Interviewer: The target is the Bacillus enamine deaminase RidA: MQKKFINPENMPATFGYSHIVEVNNAKRTIYISGQVAINTDGHIVGIGDLATQTRQVFENIKIALKTSELNFNDVVKLTFFLTDISQMAIVRDIRDQYINTNNPPASSALEVNKLIHDELLIEIEAIAVAN

The starting antibody Fv, numbered sequentially along each chain, is: VH: EVQLVQSGAEVKKPGSSVKVSCKASGYTFLKFAIHWVRQAPGQGLEWIGEILPKYGVTNYNQKFKDRATLTVDKSTSTAYMELSSLRSEDTAVYYCARVDDSQPDDDALAIWGQGTLVTVSS VL: DIQMTQSPSSVSASVGDRVTITCKASQGIYIFLAWYQQKPGKSPKLLIYAVGNLQSGVPSRFSDSGSGTDFTLTISSLQPEDFATYFCQQTFPFPFTFGGGTKVEIK

Folding the sequences together gives this model.
């Protein structure tokens, strides 16, 4: 399996993501459902606190990756859904404690009116690949 | 030369609180979570919780949630663990620790403070 | 919470012996287990993480194996500096939990 992280010089500067992640000959592709700030007991955590919610979402993704015997180096795409996109800097700071910032995944980030519960501030879905 | 240097031993009465400090040096303090682990004399290790310094995001072992408080002082690169309503069974060495630089998702603790003995006695 | 059970609680051995320590998780943790060495009055020292990943500076006589619930730490030829207590830790879900320890003593 080969992965290439590509930021062409004739495209805009990036902010902790790659413009292109090219994957050749992956044996497994893992799709991780959008994770929200709900812990293993089923409780919403960090009500009104985006940093706490973002940490919980990344911890949920980490468990999903571990279950597939993968880690964040294997993530090729992240998609971020926020209720307030002006707060994305907090999300980037926490993301950077999980991802390989030298070879970051491709990413999309967008604002939505609501997530599945009013108290949820962020949802993140991920795609990973492996041999 | 990554170091975690903890405050000195303390003797406390039951019902009081203790606040142990952990001063970090040799790395970017805001980049790594600080974990807290304790060890009663002659016993095994028990994870108390962790704190992510930049935003003060905490995750506690449920056993300690109502009594433990993890905080940081970013200006001094120092983490704190406060344990309230102390009992004799809280007598232990308290450690701060962090993961190594090298691996995402590696929650194994590579770097440890020297430990702080907290003795709870009448 | 995932309970970690170590055995034996102690082992007496001589320099040059092969020493084996086991750790059992109460539910599957895949490969997410760490091993620590601790000498009296000292902080724990990380030996191995995520099965098979030897921490920098740890001698190659230390190895581990296992997945799921059953794990083994092996010291292939015990050295004088290896007399210590050894702990496993699961690093899969919160809260992280440790085994009770195995004391390796001189025979």
């Amino acid at each position: 399996m080969q992965k290439k992280f590509i930021n062409p010089e004739n495209m805009p500067a990036t902010f902790g993501y790659s413009h292109i992640v090219e994957v050749n000959n992956a044996k497994r592709t893992i799709y991780i459902s959008g994770q929200v700030a709900i812990n293993t007991d089923g409780h919403i955590v960090g009500i009104g606190d985006l940093a706490t919610q973002t940490r919980q979402v990344f911890e949920n993704i980490k468990i999903a990756l571990k279950t597939s015997e993968l880690n964040f180096n294997d993530v090729v795409k992240l998609t971020f859904f926020l209720t307030d996109i002006s707060q994305m800097a907090i999300v980037r700071d926490i993301r950077d404690q999980y991802i390989n910032t030298n070879n970051p995944p491709a990413s999309s980030a967008l604002e939505v009116n609501k997530l599945i519960h009013d108290e949820l501030l962020i949802e993140i879905e991920a795609i990973a690949v492996a041999n | 030369e990554v170091q975690l240097v903890q405050s000195g031993a303390e003797v406390k009465k039951p019902g009081s609180s203790v606040k142990v400090s952990c001063k970090a040096s040799g790395y970017t303090f805001l980049k790594f979570a600080i974990h807290w682990v304790r060890q009663a004399p002659g016993q095994g290790l028990e994870w108390i919780g962790e704190i992510l310094p930049k935003y003060g995001v905490t995750n506690y072992n449920q056993k300690f949630k109502d009594r433990a408080t993890l905080t940081v002082d970013k200006s001094t690169s120092t983490a704190y663990m406060e344990l309230s309503s102390l009992r004799s069974e809280d007598t232990a060495v308290y450690y701060c620790a962090r993961v190594d630089d090298s691996q995402p998702d590696d929650d194994a603790l590579a770097i440890w403070g020297q430990g702080t003995l907290v003795t709870v006695s009448s | 919470d995932i309970q970690m059970t170590q055995s034996p609680s102690s082992v007496s051995a001589s320099v040059g012996d092969r020493v084996t320590i086991t750790c059992k998780a109460s539910q599957g943790i895949y490969i997410f287990l760490a091993w620590y060495q601790q000498k009296p009055g000292k902080s724990p020292k990380l030996l191995i993480y995520a099965v098979g990943n030897l921490q920098s500076g740890v001698p190659s006589r230390f190895s581990d194996s296992g997945s799921g619930t059953d794990f083994t730490l092996t010291i292939s030829s015990l050295q004088p500096e290896d007399f210590a207590t050894y702990f496993c830790q699961q690093t899969f879900p919160f809260p992280f939990t440790f085994g009770g320890g195995t004391k390796v003593e001189i025979k």

How does it sit?

Designer: All structures and outcomes here are computed from predicted interfaces, not measured. In CDR-H2, VH Tyr55 lies against target Ala51, Ile90 and Ile94 and hydrogen-bonds to Asp93, which also forms a salt bridge with VH Lys54. VH Glu50 pairs with target Arg55, and VH Asp107 in CDR-H3 with target Lys62 and Lys66. VL aromatic rings cover the target helix from Glu59 to Thr67. This is our baseline.

Interviewer: What does VH K54F + V57I do?

Designer: Predicted binding is far weaker, with no reliable placement. Phenylalanine cannot keep the salt bridge to target Asp93, and isoleucine adds bulk where valine meets target Ala51, Thr52 and Arg55. Either could be responsible.

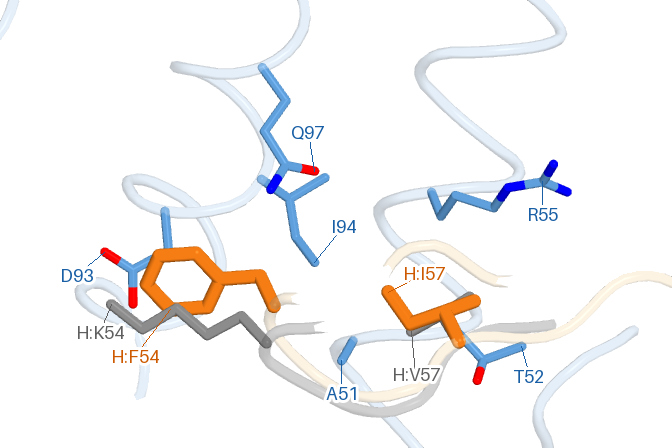
VH K54F + V57I near target Arg55 and Asp93, with old side chains gray, new ones orange and target residues blue. Only one of the repeated predictions is pictured each time, with dashes for its possible hydrogen bonds; the text follows the consensus of the predictions, so the two can differ.

Interviewer: And VH D107A + VL F94D?

Designer: The modelled interaction gets much weaker, and the pose is uncertain. Alanine removes the charge that pairs with target Lys62 and Lys66. In CDR-L3, an acid replaces a ring resting on target Glu59, possibly adding repulsion.

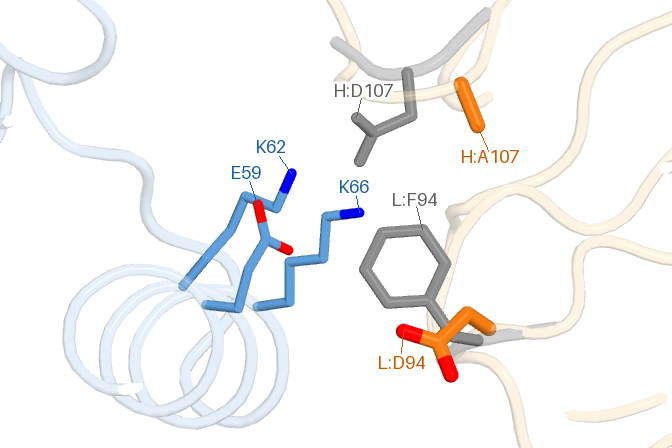
VH D107A + VL F94D overlaid on the baseline pose, with target Glu59, Lys62 and Lys66.

Interviewer: How about VH V57T + D107S?

Designer: Predicted binding falls sharply, leaving no trustworthy pose. Serine is polar but cannot form aspartate's salt bridges, while threonine puts a hydroxyl where valine offers the target a nonpolar surface.

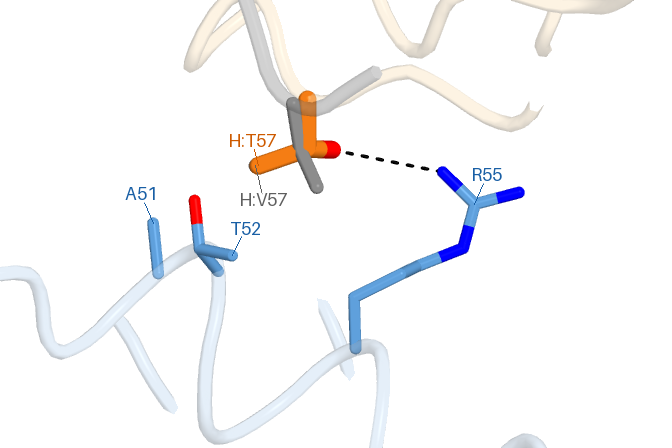
VH V57T beside target Ala51, Thr52 and Arg55.

Interviewer: What about VH K54R alone?

Designer: Predicted binding is weaker. Arginine keeps both the packing and the salt bridge with target Asp93, so the contacts don't explain the loss.

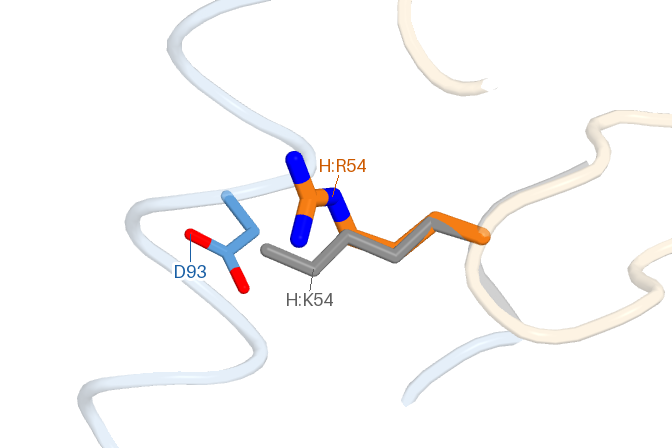
VH K54R beside target Asp93.

Interviewer: How does VH D107W + VL Y30D fare?

Designer: The modelled interaction is far weaker, without a dependable pose. A bulky neutral ring replaces the partner of the target lysines, and CDR-L1 loses the tyrosine lying on target Thr67.

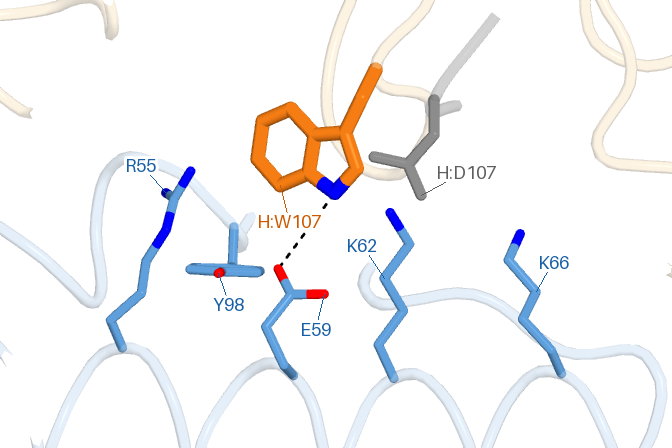
VH D107W with target Glu59, Lys62 and Lys66.

Interviewer: And VH L52H + P104L?

Designer: This mutant has much weaker predicted binding and no clear placement. VH Leu52 rests against target Arg55 and Gln97, which histidine may fit poorly. VH Pro104 only grazes target Tyr98, but its rigidity may shape CDR-H3.

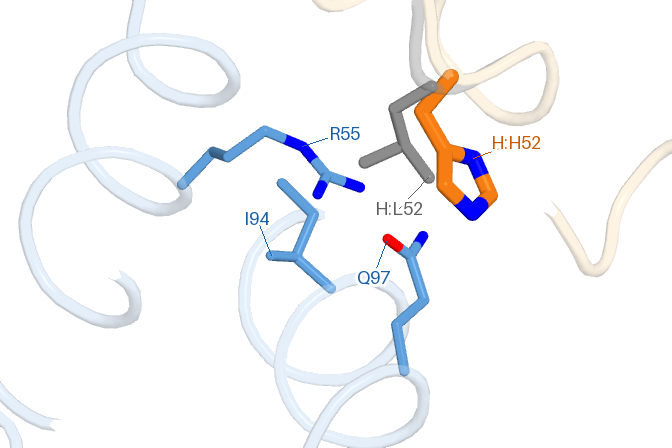
VH L52H near target Arg55, Ile94 and Gln97.

Interviewer: What happens with VH K54Y + Y55F?

Designer: The modelled interaction weakens greatly, and the pose is unresolved. These mutations remove the charge and the hydroxyl that engage target Asp93, suggesting that rings alone don't satisfy this patch.

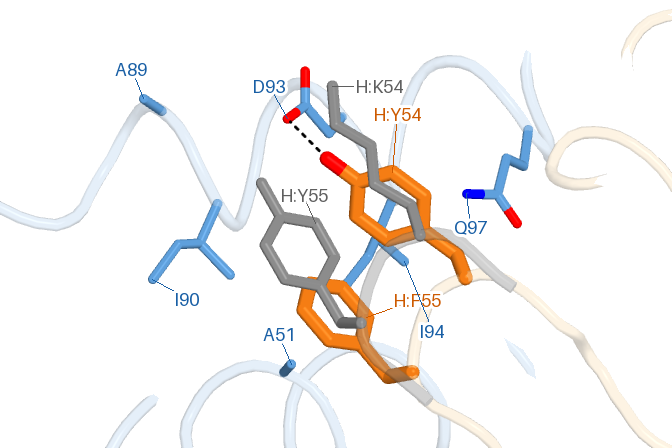
VH K54Y + Y55F near target Ile90, Asp93 and Ile94.

Interviewer: And VH Y55D?

Designer: Predicted binding is far weaker, here from a single mutation. No pose is convincing, but aspartate plausibly gives up tyrosine's hydrophobic packing while bringing negative charge toward target Asp93.

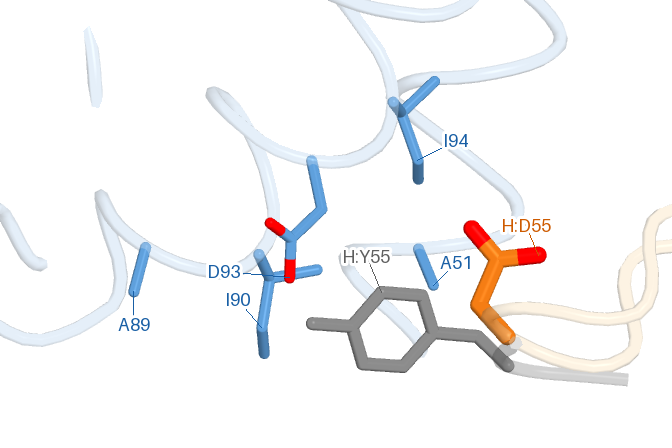
VH Y55D overlaid on the baseline pose, with target Ala51, Ile90, Asp93 and Ile94.

Interviewer: What does VH L30S + D107Q give?

Designer: A weaker modelled interaction. In CDR-H1, the backbone hydrogen bond to target Gln97 disappears, and glutamine merely brushes target Lys62 in place of aspartate's salt bridges. VL Tyr30 and Phe92 also lose target Thr67 and Ile63, respectively.

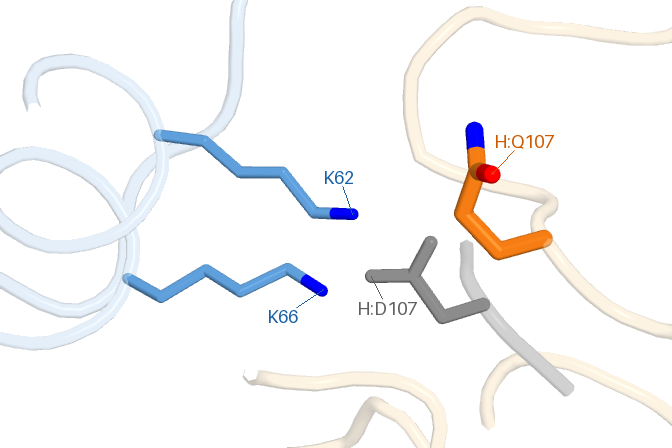
VH D107Q beside target Lys62 and Lys66.

Interviewer: How about VH L52Y + Y55H?

Designer: Predicted binding is much weaker, and the placement is doubtful. Tyrosine may crowd the space beside target Arg55, while histidine offers less hydrophobic surface to target Ile90 and Ile94.

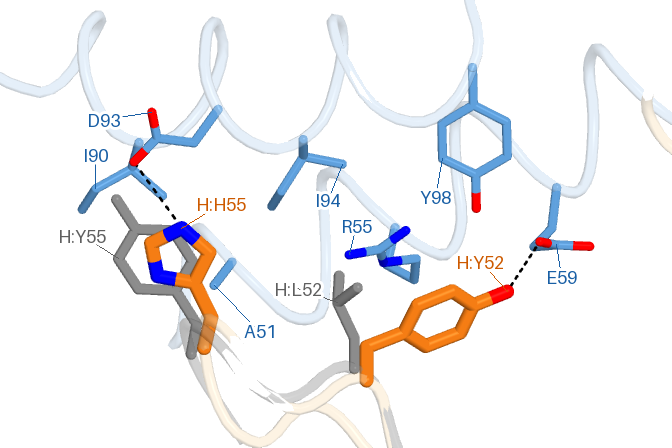
VH L52Y + Y55H with target Arg55, Ile90, Asp93 and Ile94.

Interviewer: And VH D105N?

Designer: The modelled interaction gets stronger, making this the baseline. Aspartate in this CDR-H3 position touches target Lys62, Asn71 and Phe72, hydrogen-bonding to the Phe72 backbone. Asparagine stays against Phe72 but bonds to the backbone of target Tyr98. Its amide can donate a hydrogen bond, which probably allows the switch.

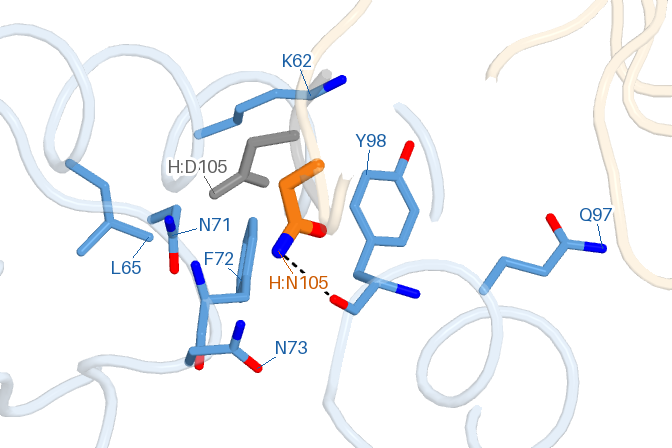
VH D105N among target Lys62, Asn71, Phe72 and Tyr98.

Interviewer: What about VH G56S + L109F?

Designer: Predicted binding is stronger, and both mutations carry forward. Neither position contacts the target consistently, before or after. The backbone of VH Asn105 gains a hydrogen bond to target Lys66, so an indirect effect on loop shape is possible.

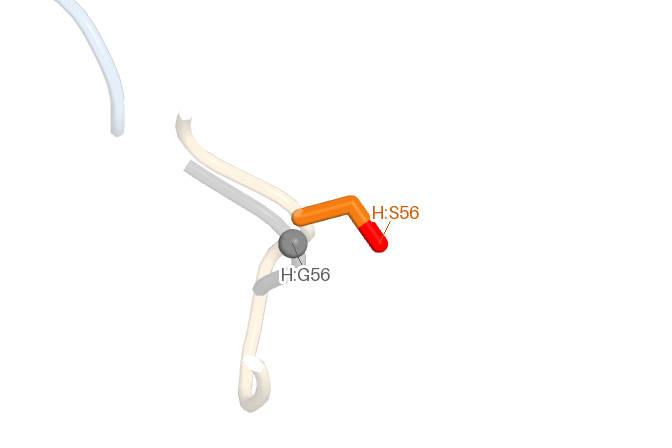
VH G56S, with no target residue near enough to show.

Interviewer: How does VH K31R + L52T fare?

Designer: Predicted binding is essentially unchanged, so the baseline stays. Either basic residue at VH 31 only skims target Gln97. Threonine keeps leucine's contact with target Arg55 but loses Gln97, at no evident net cost in this pairing.

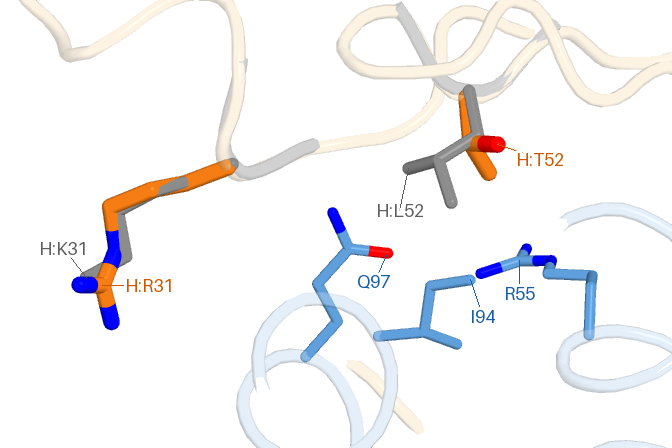
VH K31R + L52T near target Arg55, Ile94 and Gln97.

Interviewer: And VH L52E + VL F32W?

Designer: The modelled interaction strengthens, and both join the baseline. Glutamate keeps leucine's packing on target Arg55 and Gln97 and adds a hydrogen bond to Gln97. Where phenylalanine meets only target Lys66, the larger tryptophan also reaches Glu69 and Leu70 and hydrogen-bonds to the Lys66 backbone. VL Tyr30 and Ile31 gain contact with target Glu69 too. Neither mutation can be credited separately.

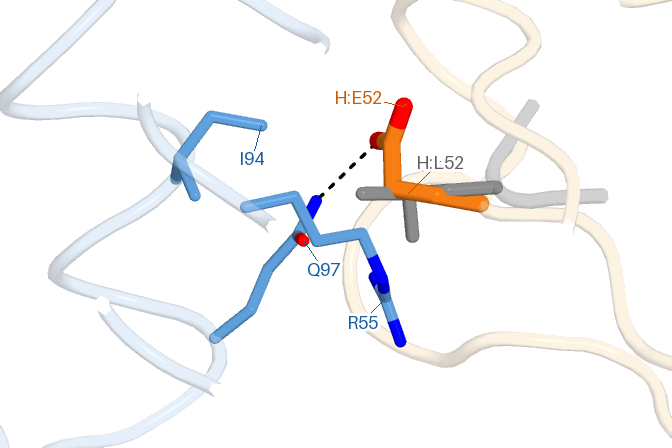
VH L52E near target Arg55, Ile94 and Gln97.

Interviewer: What does VH L30N + N105W do?

Designer: The modelled interaction stays about level, and neither is kept. The bond from VH 30 to target Gln97 survives, being made by the backbone. Tryptophan lies on target Asn71 and Phe72, perhaps offsetting the loss of asparagine's hydrogen bonds to Lys66 and Tyr98. VL Ile31 also leaves target Glu69.

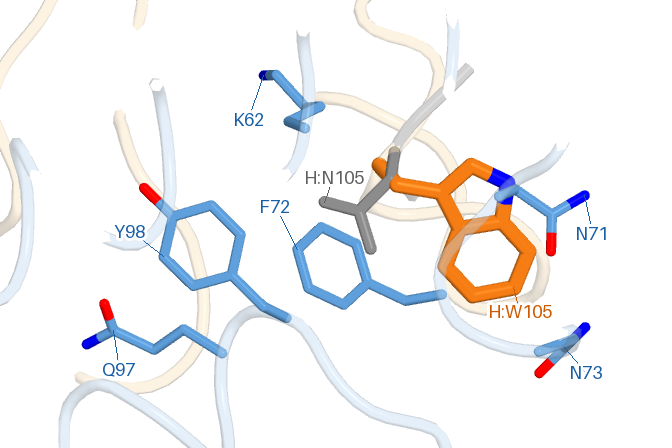
VH N105W among target Asn71, Phe72 and Tyr98.

Interviewer: And VH E52R?

Designer: Predicted binding is far weaker. Arginine forms a salt bridge with target Glu59 and hydrogen bonds with Gln97 and Tyr98, but puts positive charge beside target Arg55. Meanwhile VH Asp107 loses its bridge to target Lys66, VH Asn105 leaves target Lys62, and VL Tyr30 leaves target Thr67. Repulsion and these wider losses probably outweigh the local gains.

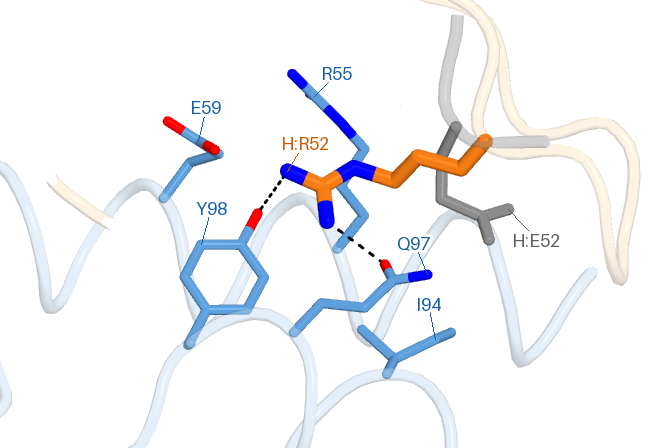
VH E52R among target Arg55, Glu59, Gln97 and Tyr98.

Interviewer: Which design comes out best overall?

Designer: The one carrying VH L52E + G56S + D105N + L109F and VL F32W, with far stronger predicted binding than the start: VH: EVQLVQSGAEVKKPGSSVKVSCKASGYTFLKFAIHWVRQAPGQGLEWIGEIEPKYSVTNYNQKFKDRATLTVDKSTSTAYMELSSLRSEDTAVYYCARVDDSQPNDDAFAIWGQGTLVTVSS VL: DIQMTQSPSSVSASVGDRVTITCKASQGIYIWLAWYQQKPGKSPKLLIYAVGNLQSGVPSRFSDSGSGTDFTLTISSLQPEDFATYFCQQTFPFPFTFGGGTKVEIK

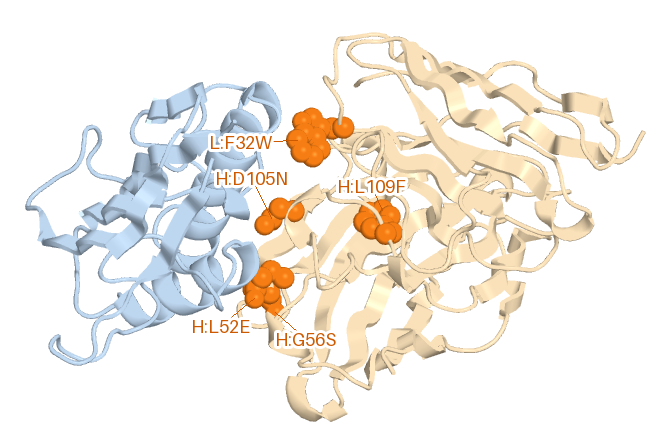
The final complex, with the target pale blue, the binder pale orange and side chains differing from the start as orange spheres.

Interviewer: So what does this target want from a binder?

Designer: The predictions favor tyrosine at VH 55 over the target's Ile90 and Ile94, with lysine at VH 54 for target Asp93. They favor aspartate at VH 107 for target Lys62 and Lys66, though every replacement there comes with a second mutation. At VH 105, asparagine is preferred to aspartate. Glutamate at VH 52 and tryptophan at VL 32 are favored as a pair, combining packing with hydrogen bonds, and VH Ser56 with Phe109 appears to help indirectly. The predictions argue against arginine at VH 52 or 54, an acid at VH 55, and removing the charged partners of target Asp93, Lys62 and Lys66.